# Mutating a minibinder against NrdR

The target is the transcriptional repressor NrdR from Prochlorococcus.

Target sequence: MQCPTCQNTDSRVLESRSADSGKSVRRRRECLNCSFRFTTYERVESMPVSVLKKDGSRELFDKQKLFTGISRACEKTNFSSEAIINFVDGIESQIVQDTNKDIKSSQIGELILKNLRKENEVAYIRYASVYRKFNGVKDFISTLESLKGSSKNQLASIS

Starting binder sequence: GPVLFSPEKARVIAEALLNQAKFYSDLEELKELADGVVSMLEDQNKENIRIGLDVLREYVSDHPEAEEYIRGSIERLEERLQ

Structure prediction before any mutation:
């Protein structure tokens, strides 16, 4: 582990703790060259997922890009930054679990919309409106009208 | 009777419809989006209908060229407040 101060690679571990609900190990380290103390995190490297875009090009799945897009769409909602982080983590986990290597960008979009509808209906509406070009205005209106049906189902369950 | 939206949901629906305008270059699509606002909100209470009107009017204020295409939708919601 390279020391942030002197760039020496020799350090000793002073303390190790489980972090992120067991998903990482936090280590307190001391540089053997300059005695600077620093903290490192160790986690299992995620398997790369390739995203196939509509134009046929490929890019790597980028969790930060996803977080940024959802955060922007969820402005003016009650969907907190912590909830968005947990939501994005859940989406990443579903992608990795259900996909070995490739996923279409449309499948990611559908997965986001499916889960947002359950988590926060207002965020769902805003995300859909900002980041998806529907195949015509009538497709978008039909999507919103299905939320009226969901509201009817919600009323039935509340009775 | 129709399920009433919260005021927040009513505003988000109207804004979401008009946000789609940026994906279309033809102002005729804007008329369809504004008609969608009417379709979603015309069976709501007066508070939510007024919210739809506010969103449509704000859009026209920001996009004066859209007024011709949105006027009919504004008038339809105004009639519902009578």
């Amino acid at each position: 582990m390279q020391c942030p101060t002197c760039q020496n690679t020799d350090s000793r571990v002073l303390e190790s703790r489980s972090a992120d609900s067991g998903k990482s190990v936090r280590r307190r380290r001391e540089c053997l060259n300059c005695s600077f103390r620093f903290t490192t995190y160790e986690r299992v490297e995620s398997m790369p997922v390739s995203v196939l875009k509509k134009d046929g090009s490929r890019e790597l799945f980028d969790k930060q890009k996803l977080f940024t897009g959802i955060s922007r769409a969820c402005e003016k909602t009650n969907f907190s930054s912590e909830a968005i982080i947990n939501f994005v983590d859940g989406i990443e986990s579903q992608i990795v679990q259900d996909t070995n290597k490739d996923i279409k960008s449309s499948q990611i979009g559908e997965l986001i919309l499916k889960n947002l509808r359950k988590e926060n209906e207002v965020a769902y509406i805003r995300y859909a409106s900002v980041y998806r070009k529907f195949n015509g205005v009538k497709d978008f209106i039909s999507t919103l009208e299905s939320l009226k049906g969901s509201s009817k189902n919600q009323l039935a369950s509340i009775s | 009777g129709p399920v009433l939206f919260s005021p927040e949901k009513a505003r988000v629906i109207a804004e979401a419809l008009l946000n789609q305008a940026k994906f279309y270059s033809d102002l005729e699509e804007l008329k369809e989006l504004a008609d969608g606002v009417v379709s979603m909100l015309e069976d709501q209470n007066k508070e939510n209908i007024r919210i739809g009107l506010d969103v449509l009017r704000e859009y026209v204020s920001d996009h004066p060229e859209a007024e011709e295409y949105i006027r009919g939708s504004i008038e339809r919601l105004e009639e519902r407040l009578q």

All structures and binding effects described here were inferred by computation, not observed in experiments.

Round 1. The binder received p.Glu8Asn/p.Lys9Glu/p.Phe23Asn, all in its first helix. Glu8 had rested on target Val122, Lys9 had formed a salt bridge with target Glu121, and Phe23 had covered target Val130, Arg132 and Lys133. The predicted effect was weaker binding than the parent, here the starting design, which was kept. The variant could not be placed reliably. Putting an acid opposite Glu121 may have turned attraction into repulsion, although losing the aromatic ring could also have mattered.

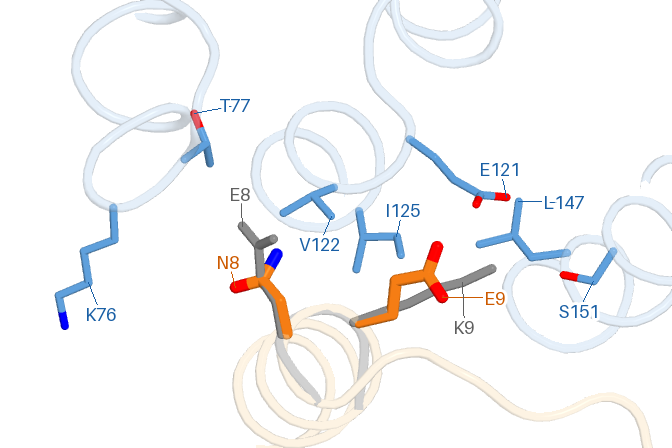
Binder p.Glu8Asn/p.Lys9Glu overlaid on the parent's pose near target Glu121, Val122 and Ile125, with old side chains gray, new ones orange and target residues blue. Each close-up shows one of several predicted models, with close polar atoms joined by dashes; the discussion ignores those that don't recur across predictions.

Round 2. The mutation p.Leu33Val shortened a second-helix side chain that lay against target Val137. Compared with the parent, the variant showed essentially no change in predicted affinity and was set aside. Val33 still reached Val137, suggesting that either aliphatic residue could serve. Binder Tyr24 moved its backbone-directed hydrogen bond from target Phe134 to Val137, and binder Met40 lost its bond to target Lys148.

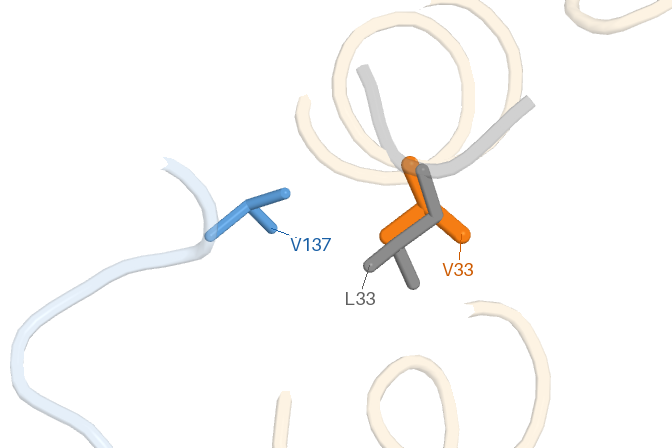
Binder p.Leu33Val beside target Val137.

Round 3. Next came p.Ala16Gly/p.Met40Ile/p.Glu79Lys. Ala16, in the first helix, had touched target Phe140. Met40, in the second, had packed against target Leu144, Glu145 and Lys148, with a backbone hydrogen bond to the last. Glu79, in the fourth, had no stable contact. For binding, the combination was predicted to be beneficial, and it became the parent. Gly16 only grazed target Ser129 and Phe140, Ile40 retained Leu144, Lys79 stayed clear, and binder Ile13 gained target Ile125. Less bulk may have let the helices settle better, but no single mutation could be credited.

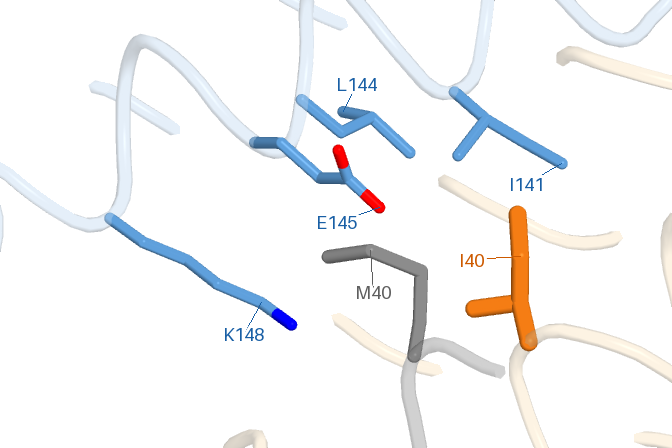
Binder p.Met40Ile among target Ile141, Leu144, Glu145 and Lys148.

Round 4. In p.Leu17Glu/p.Tyr24Gln/p.Glu32Asp, the replaced residues were Leu17, which packed on target Phe140, the loop residue Tyr24, which leaned on target Lys133, and Glu32, which brushed target Val137. Predicted affinity declined steeply from the parent, which stayed in place. No trustworthy pose emerged. Burying a carboxylate beside a phenyl ring is generally costly, making Glu17 a plausible but unproven cause.

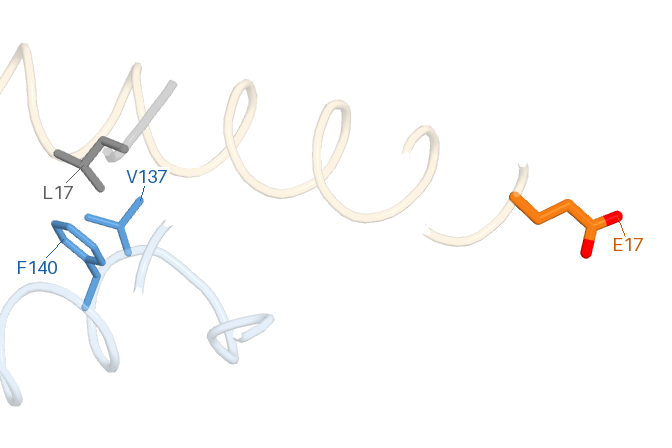
Binder p.Leu17Glu overlaid on the parent's pose near target Val137 and Phe140.

Round 5. The single mutation p.Val12Ala trimmed a first-helix residue that contacted target Val122, Ile125 and Arg126. This variant was predicted to be a far stronger binder and replaced the parent. Ala12 gave up Val122 but kept the other two. A methyl group probably fitted this spot better than a branched side chain, and alanine also favors helix formation more than valine does.

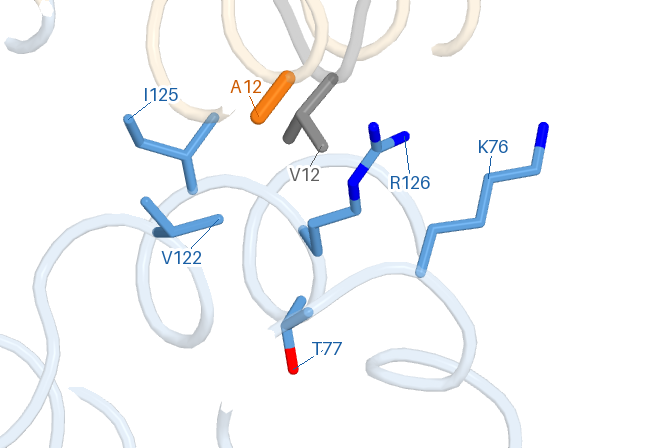
Binder p.Val12Ala facing target Val122, Ile125 and Arg126.

Round 6. The first helix was altered by p.Glu8Arg/p.Arg11Ser/p.Asn19His. Glu8 had skimmed target Asn78 and Val122, Arg11 had scarcely met target Arg126, and Asn19 had rested on target Ser129. Carrying these mutations, the binder was expected to attach about as firmly as before, so the parent remained. Arg8 packed against target Thr77 and Val122, Ser11 hydrogen-bonded to Arg126, and His19 lay on target Val130. Losses may have offset these gains, since binder Ile13 left target Leu144 and binder Lys22 left Val130.

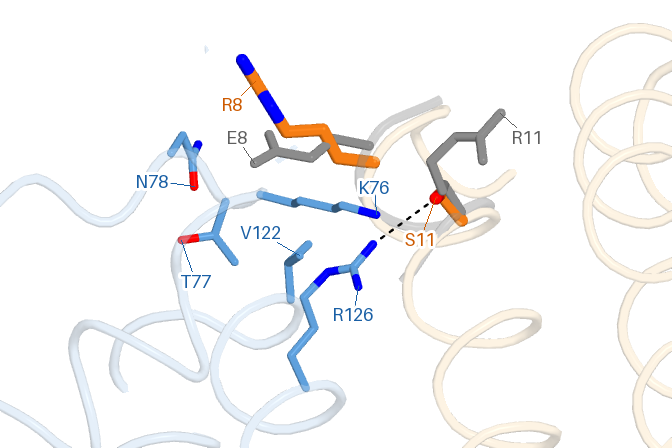
Binder p.Glu8Arg/p.Arg11Ser near target Thr77, Asn78, Val122 and Arg126.

Round 7. With p.Ser39Asn, an amide replaced a second-helix hydroxyl that hydrogen-bonded to target Glu145. The computed effect on binding was negligible, and the mutation was not retained. Asn39 made only glancing contact with target Glu145 and Lys148, while binder Ile40 gained Lys148 and binder Ile13 lost target Leu144. The serine's hydrogen bond was apparently dispensable.

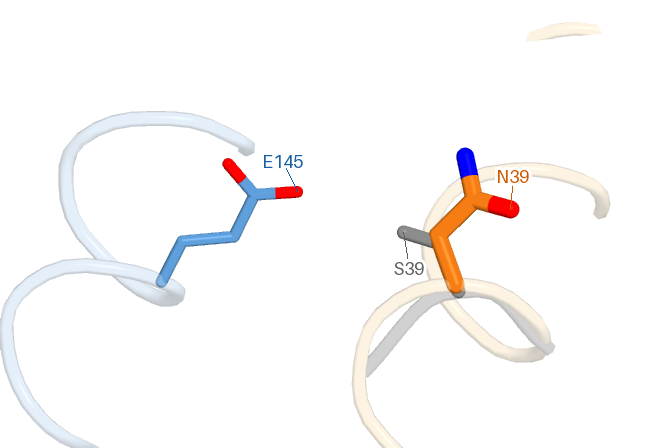
Binder p.Ser39Asn beside target Glu145.

Round 8. This round combined p.Phe5Ile/p.Arg11Asp/p.Leu18Lys. Phe5, in the N-terminal loop, had packed against target Lys148, Arg11 had hardly touched target Arg126, and Leu18 had no lasting contact. Relative to the parent, the variant showed a gain in predicted affinity, and all three mutations were carried forward. Ile5 kept Lys148, Asp11 formed a salt bridge with Arg126, and Lys18 remained uninvolved. Binder Lys9 gained a hydrogen bond to the backbone of target Leu147, and binder Asn19 gained one to target Ser129. Binder Glu15 lost its own bridge to Arg126, and binder Leu17 left target Phe140 and Leu144. The charge reversal suited Arg126 chemically, but its share of the gain was unresolved.

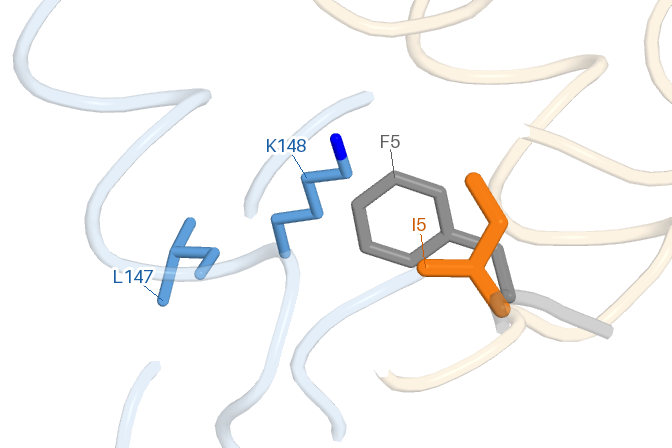
Binder p.Phe5Ile next to target Leu147 and Lys148.

Round 9. The reversion p.Ile5Phe restored the ring where Ile5 contacted target Lys148. As far as binding went, it was predicted to be highly detrimental, and Ile5 stayed. Phe5 still touched Lys148, and binder Leu17 regained target Phe140 and Leu144, but binder Asp11 lost its bridge to target Arg126, and binder Glu8 and Asn19 lost packing contacts. This isolated isoleucine as important in this background, perhaps because the larger ring shifted how the first helix sat.

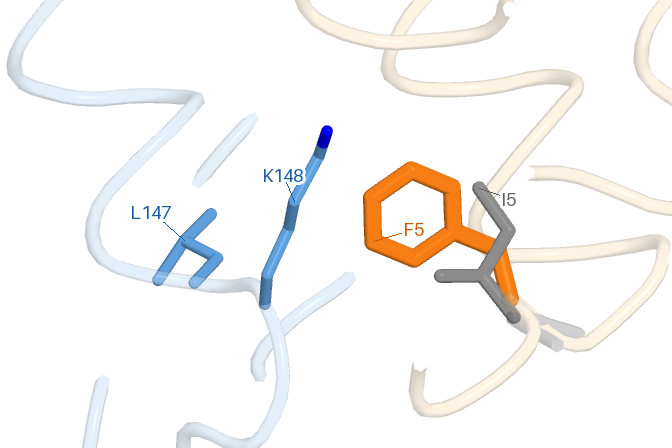
Binder p.Ile5Phe next to target Leu147 and Lys148.

Round 10. The mutation p.Ile13Leu swapped isomers at a first-helix position touching target Leu144. Computed affinity fell far below that of the parent, which was retained. Leu13 still met Leu144, and binder Lys9 added packing against target Glu121. The contacts did not explain the drop, though side-chain shape may have mattered.

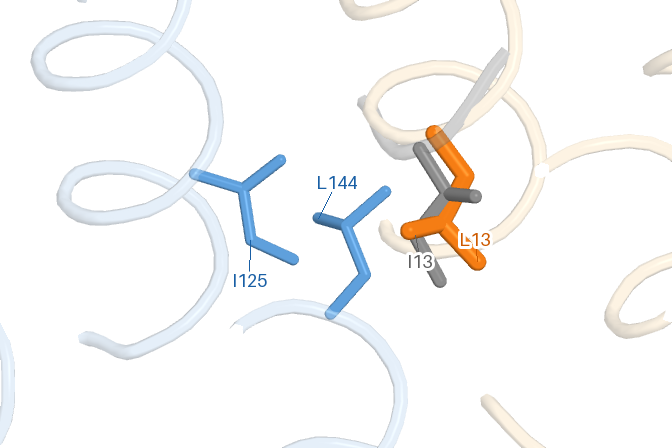
Binder p.Ile13Leu with target Ile125 and Leu144.

Round 11. Three helical positions changed in p.Ile13Arg/p.Phe23Met/p.Glu29Arg. Ile13 had contacted target Leu144, Phe23 had lain across target Arg132 and Lys133, and Glu29 had just reached target Val137. The variant was predicted to be a much weaker binder and was dropped. Its position on the target was uncertain. Given that even leucine fared poorly at position 13, a long, charged arginine was a likely contributor.

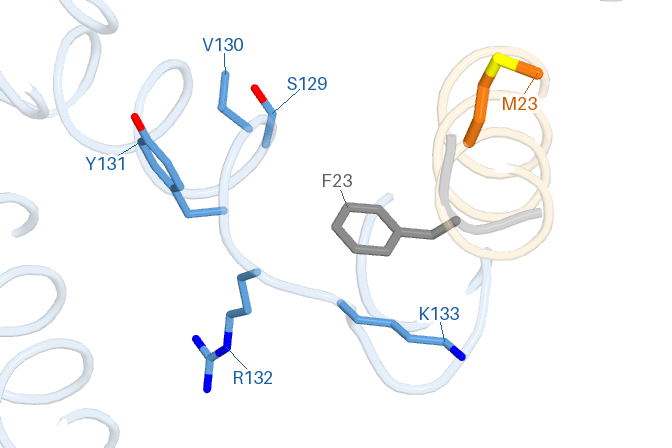
Binder p.Phe23Met overlaid on the parent's pose near target Val130, Arg132 and Lys133.

Round 12. Next was p.Lys9Tyr/p.Ala12Glu/p.Leu33Glu. Lys9 had bridged to target Glu121, packed on target Val122 and Ile125, and bonded to the backbone of target Leu147. Ala12 had sat against target Ile125 and Arg126, and Leu33 against target Val137 and Phe140. With these mutations, the binder was expected to hold on far less firmly, leaving the parent unchanged. No dependable complex was obtained. Removing the lysine's charge and putting acids at two nonpolar contacts could each have hurt.

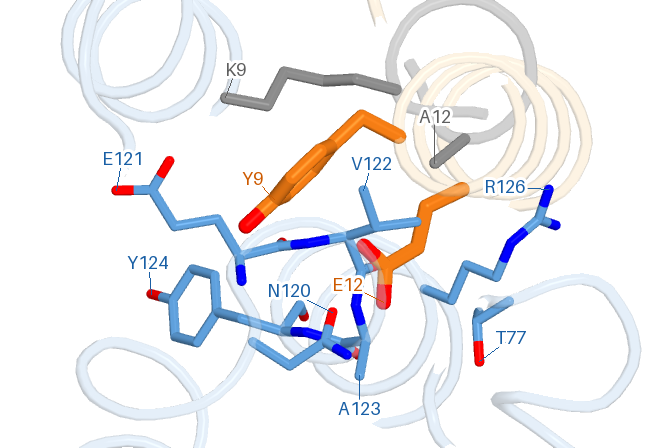
Binder p.Lys9Tyr/p.Ala12Glu overlaid on the parent's pose near target Glu121, Val122 and Arg126.

Round 13. The set p.Ile13Ala/p.Glu32Asp/p.Leu33Trp altered Ile13, which touched target Leu144, Glu32, which touched target Val137, and Leu33, which touched target Val137 and Phe140. The predicted effect was a large reduction in binding, and the variant was discarded. It had no well-defined pose. Alanine may have left a gap, while tryptophan may have crowded a site that had accepted leucine and valine.

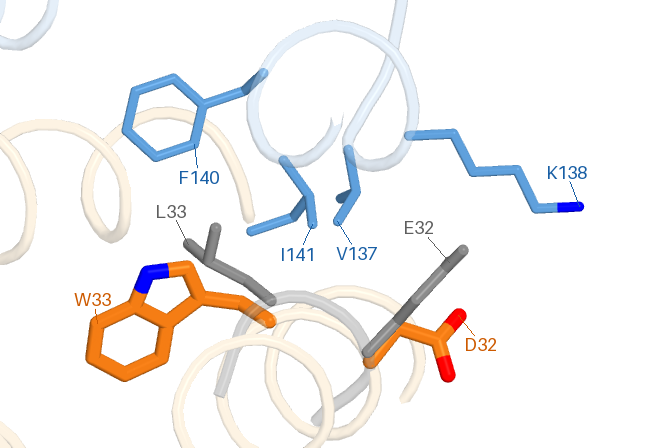
Binder p.Glu32Asp/p.Leu33Trp overlaid on the parent's pose near target Val137, Phe140 and Ile141.

Round 14. The binder received p.Asn19Asp/p.Tyr24Trp/p.Gly36Ile. Asn19 had hydrogen-bonded to target Ser129 and touched target Val130, Tyr24 had packed on target Val137 and bonded to its backbone, and Gly36 had grazed target Ile141. Compared with the parent, which was kept, the variant showed a severe loss of predicted affinity. Modelling gave no convincing arrangement. Added bulk at positions 24 and 36 may have held the surfaces apart.

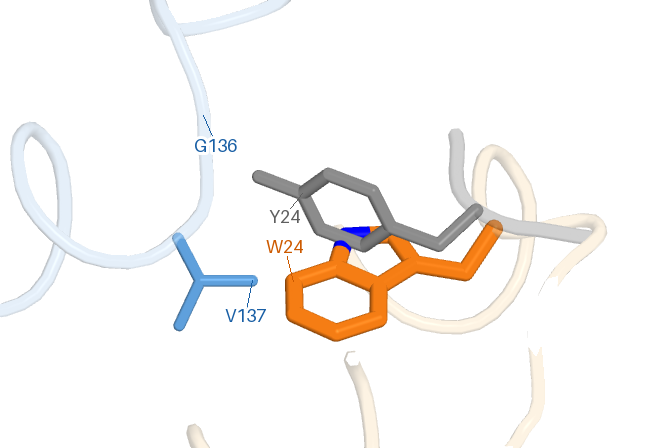
Binder p.Tyr24Trp overlaid on the parent's pose near target Gly136 and Val137.

Round 15. In p.Ile5Leu/p.Asp11His/p.Tyr24Asn, the original residues were Ile5 against target Lys148, Asp11 paired with target Arg126, and Tyr24 packed on and bonded to target Val137. For binding, the trio was computed to be strongly detrimental and was not adopted. Leu5 kept its contact, His11 made a hydrogen bond in place of the salt bridge, and Asn24 hardly reached Val137. Losing both an ion pair and aromatic packing offered a reasonable explanation, though the leucine could also have contributed.

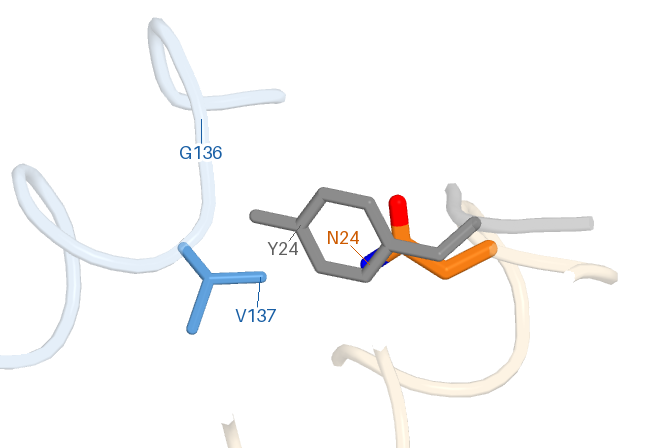
Binder p.Tyr24Asn beside target Gly136 and Val137.

Round 16. The mutation p.Gln20Gly removed a first-helix side chain that hydrogen-bonded to the backbones of target Ser129 and Arg132 and packed against target Ser129, Phe134 and Phe140. Predicted affinity dropped sharply, so Gln20 was preserved. Gly20 kept only a faint contact with Phe140, and binder Phe23 lost target Arg132 and Lys133. The glutamine probably anchored this end of the helix, and glycine may also have loosened the helix itself.

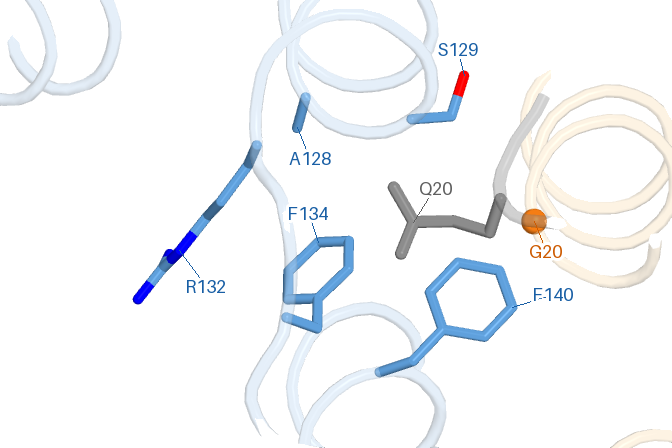
Binder p.Gln20Gly facing target Ser129, Arg132, Phe134 and Phe140.

Round 17. This round introduced p.Asp11Arg/p.Ala12Ile/p.Ile40Met. Asp11 had paired with target Arg126, Ala12 had touched target Ile125 and Arg126, and Ile40 had packed on target Leu144 and Glu145, with a backbone hydrogen bond to target Lys148. The variant was predicted to be a weaker binder, and the parent stood. Met40 added packing on target Ile141 and Lys148, but Arg11 had no steady partner and Ile12 moved to target Leu147. Binder Glu15 regained Arg126, while binder Lys9 lost its salt bridge and backbone bond. Like charges at position 11 and bulk at 12 may have displaced the first helix.

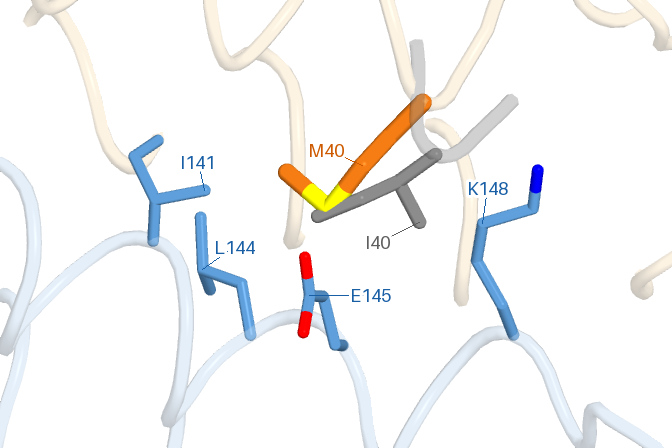
Binder p.Ile40Met among target Ile141, Leu144, Glu145 and Lys148.

The best design was the one from round 8, carrying p.Phe5Ile/p.Arg11Asp/p.Val12Ala/p.Ala16Gly/p.Leu18Lys/p.Met40Ile/p.Glu79Lys. It had a confidently modelled interface and was predicted to bind far better than the starting design.

Final binder sequence: GPVLISPEKADAIAEGLKNQAKFYSDLEELKELADGVVSILEDQNKENIRIGLDVLREYVSDHPEAEEYIRGSIERLEKRLQ

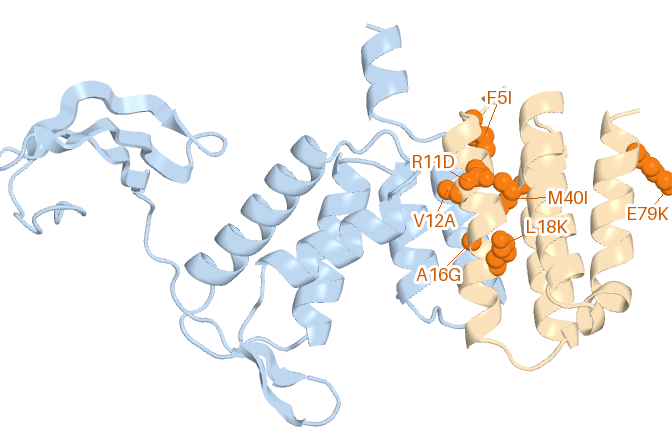
The final complex, with the target pale blue, the binder pale orange and side chains that differ from the start shown as orange spheres.

The predictions favored a binder with closely fitted side chains along its first helix and the preceding loop. Single mutations gave the clearest evidence: Ile5 against target Lys148, a small Ala12 against target Ile125 and Arg126, Ile13 against target Leu144, and Gln20 bonding to the backbone of target Ser129 and Arg132. With less direct support, they favored complementary charges, pairing binder Lys9, Asp11 and Asp43 with target Glu121, Arg126 and Lys148, respectively. Binder Phe23 and Tyr24 supplied aromatic packing, and aliphatic residues at binder positions 33 and 40 covered target Val137, Phe140 and Leu144.

The predictions disfavored phenylalanine at binder position 5, branched residues at 12, even a conservative leucine at 13, and glycine at 20. Charges at nonpolar contacts and added bulk at binder positions 24, 33 and 36 also looked unfavorable, although these were tested only in combination.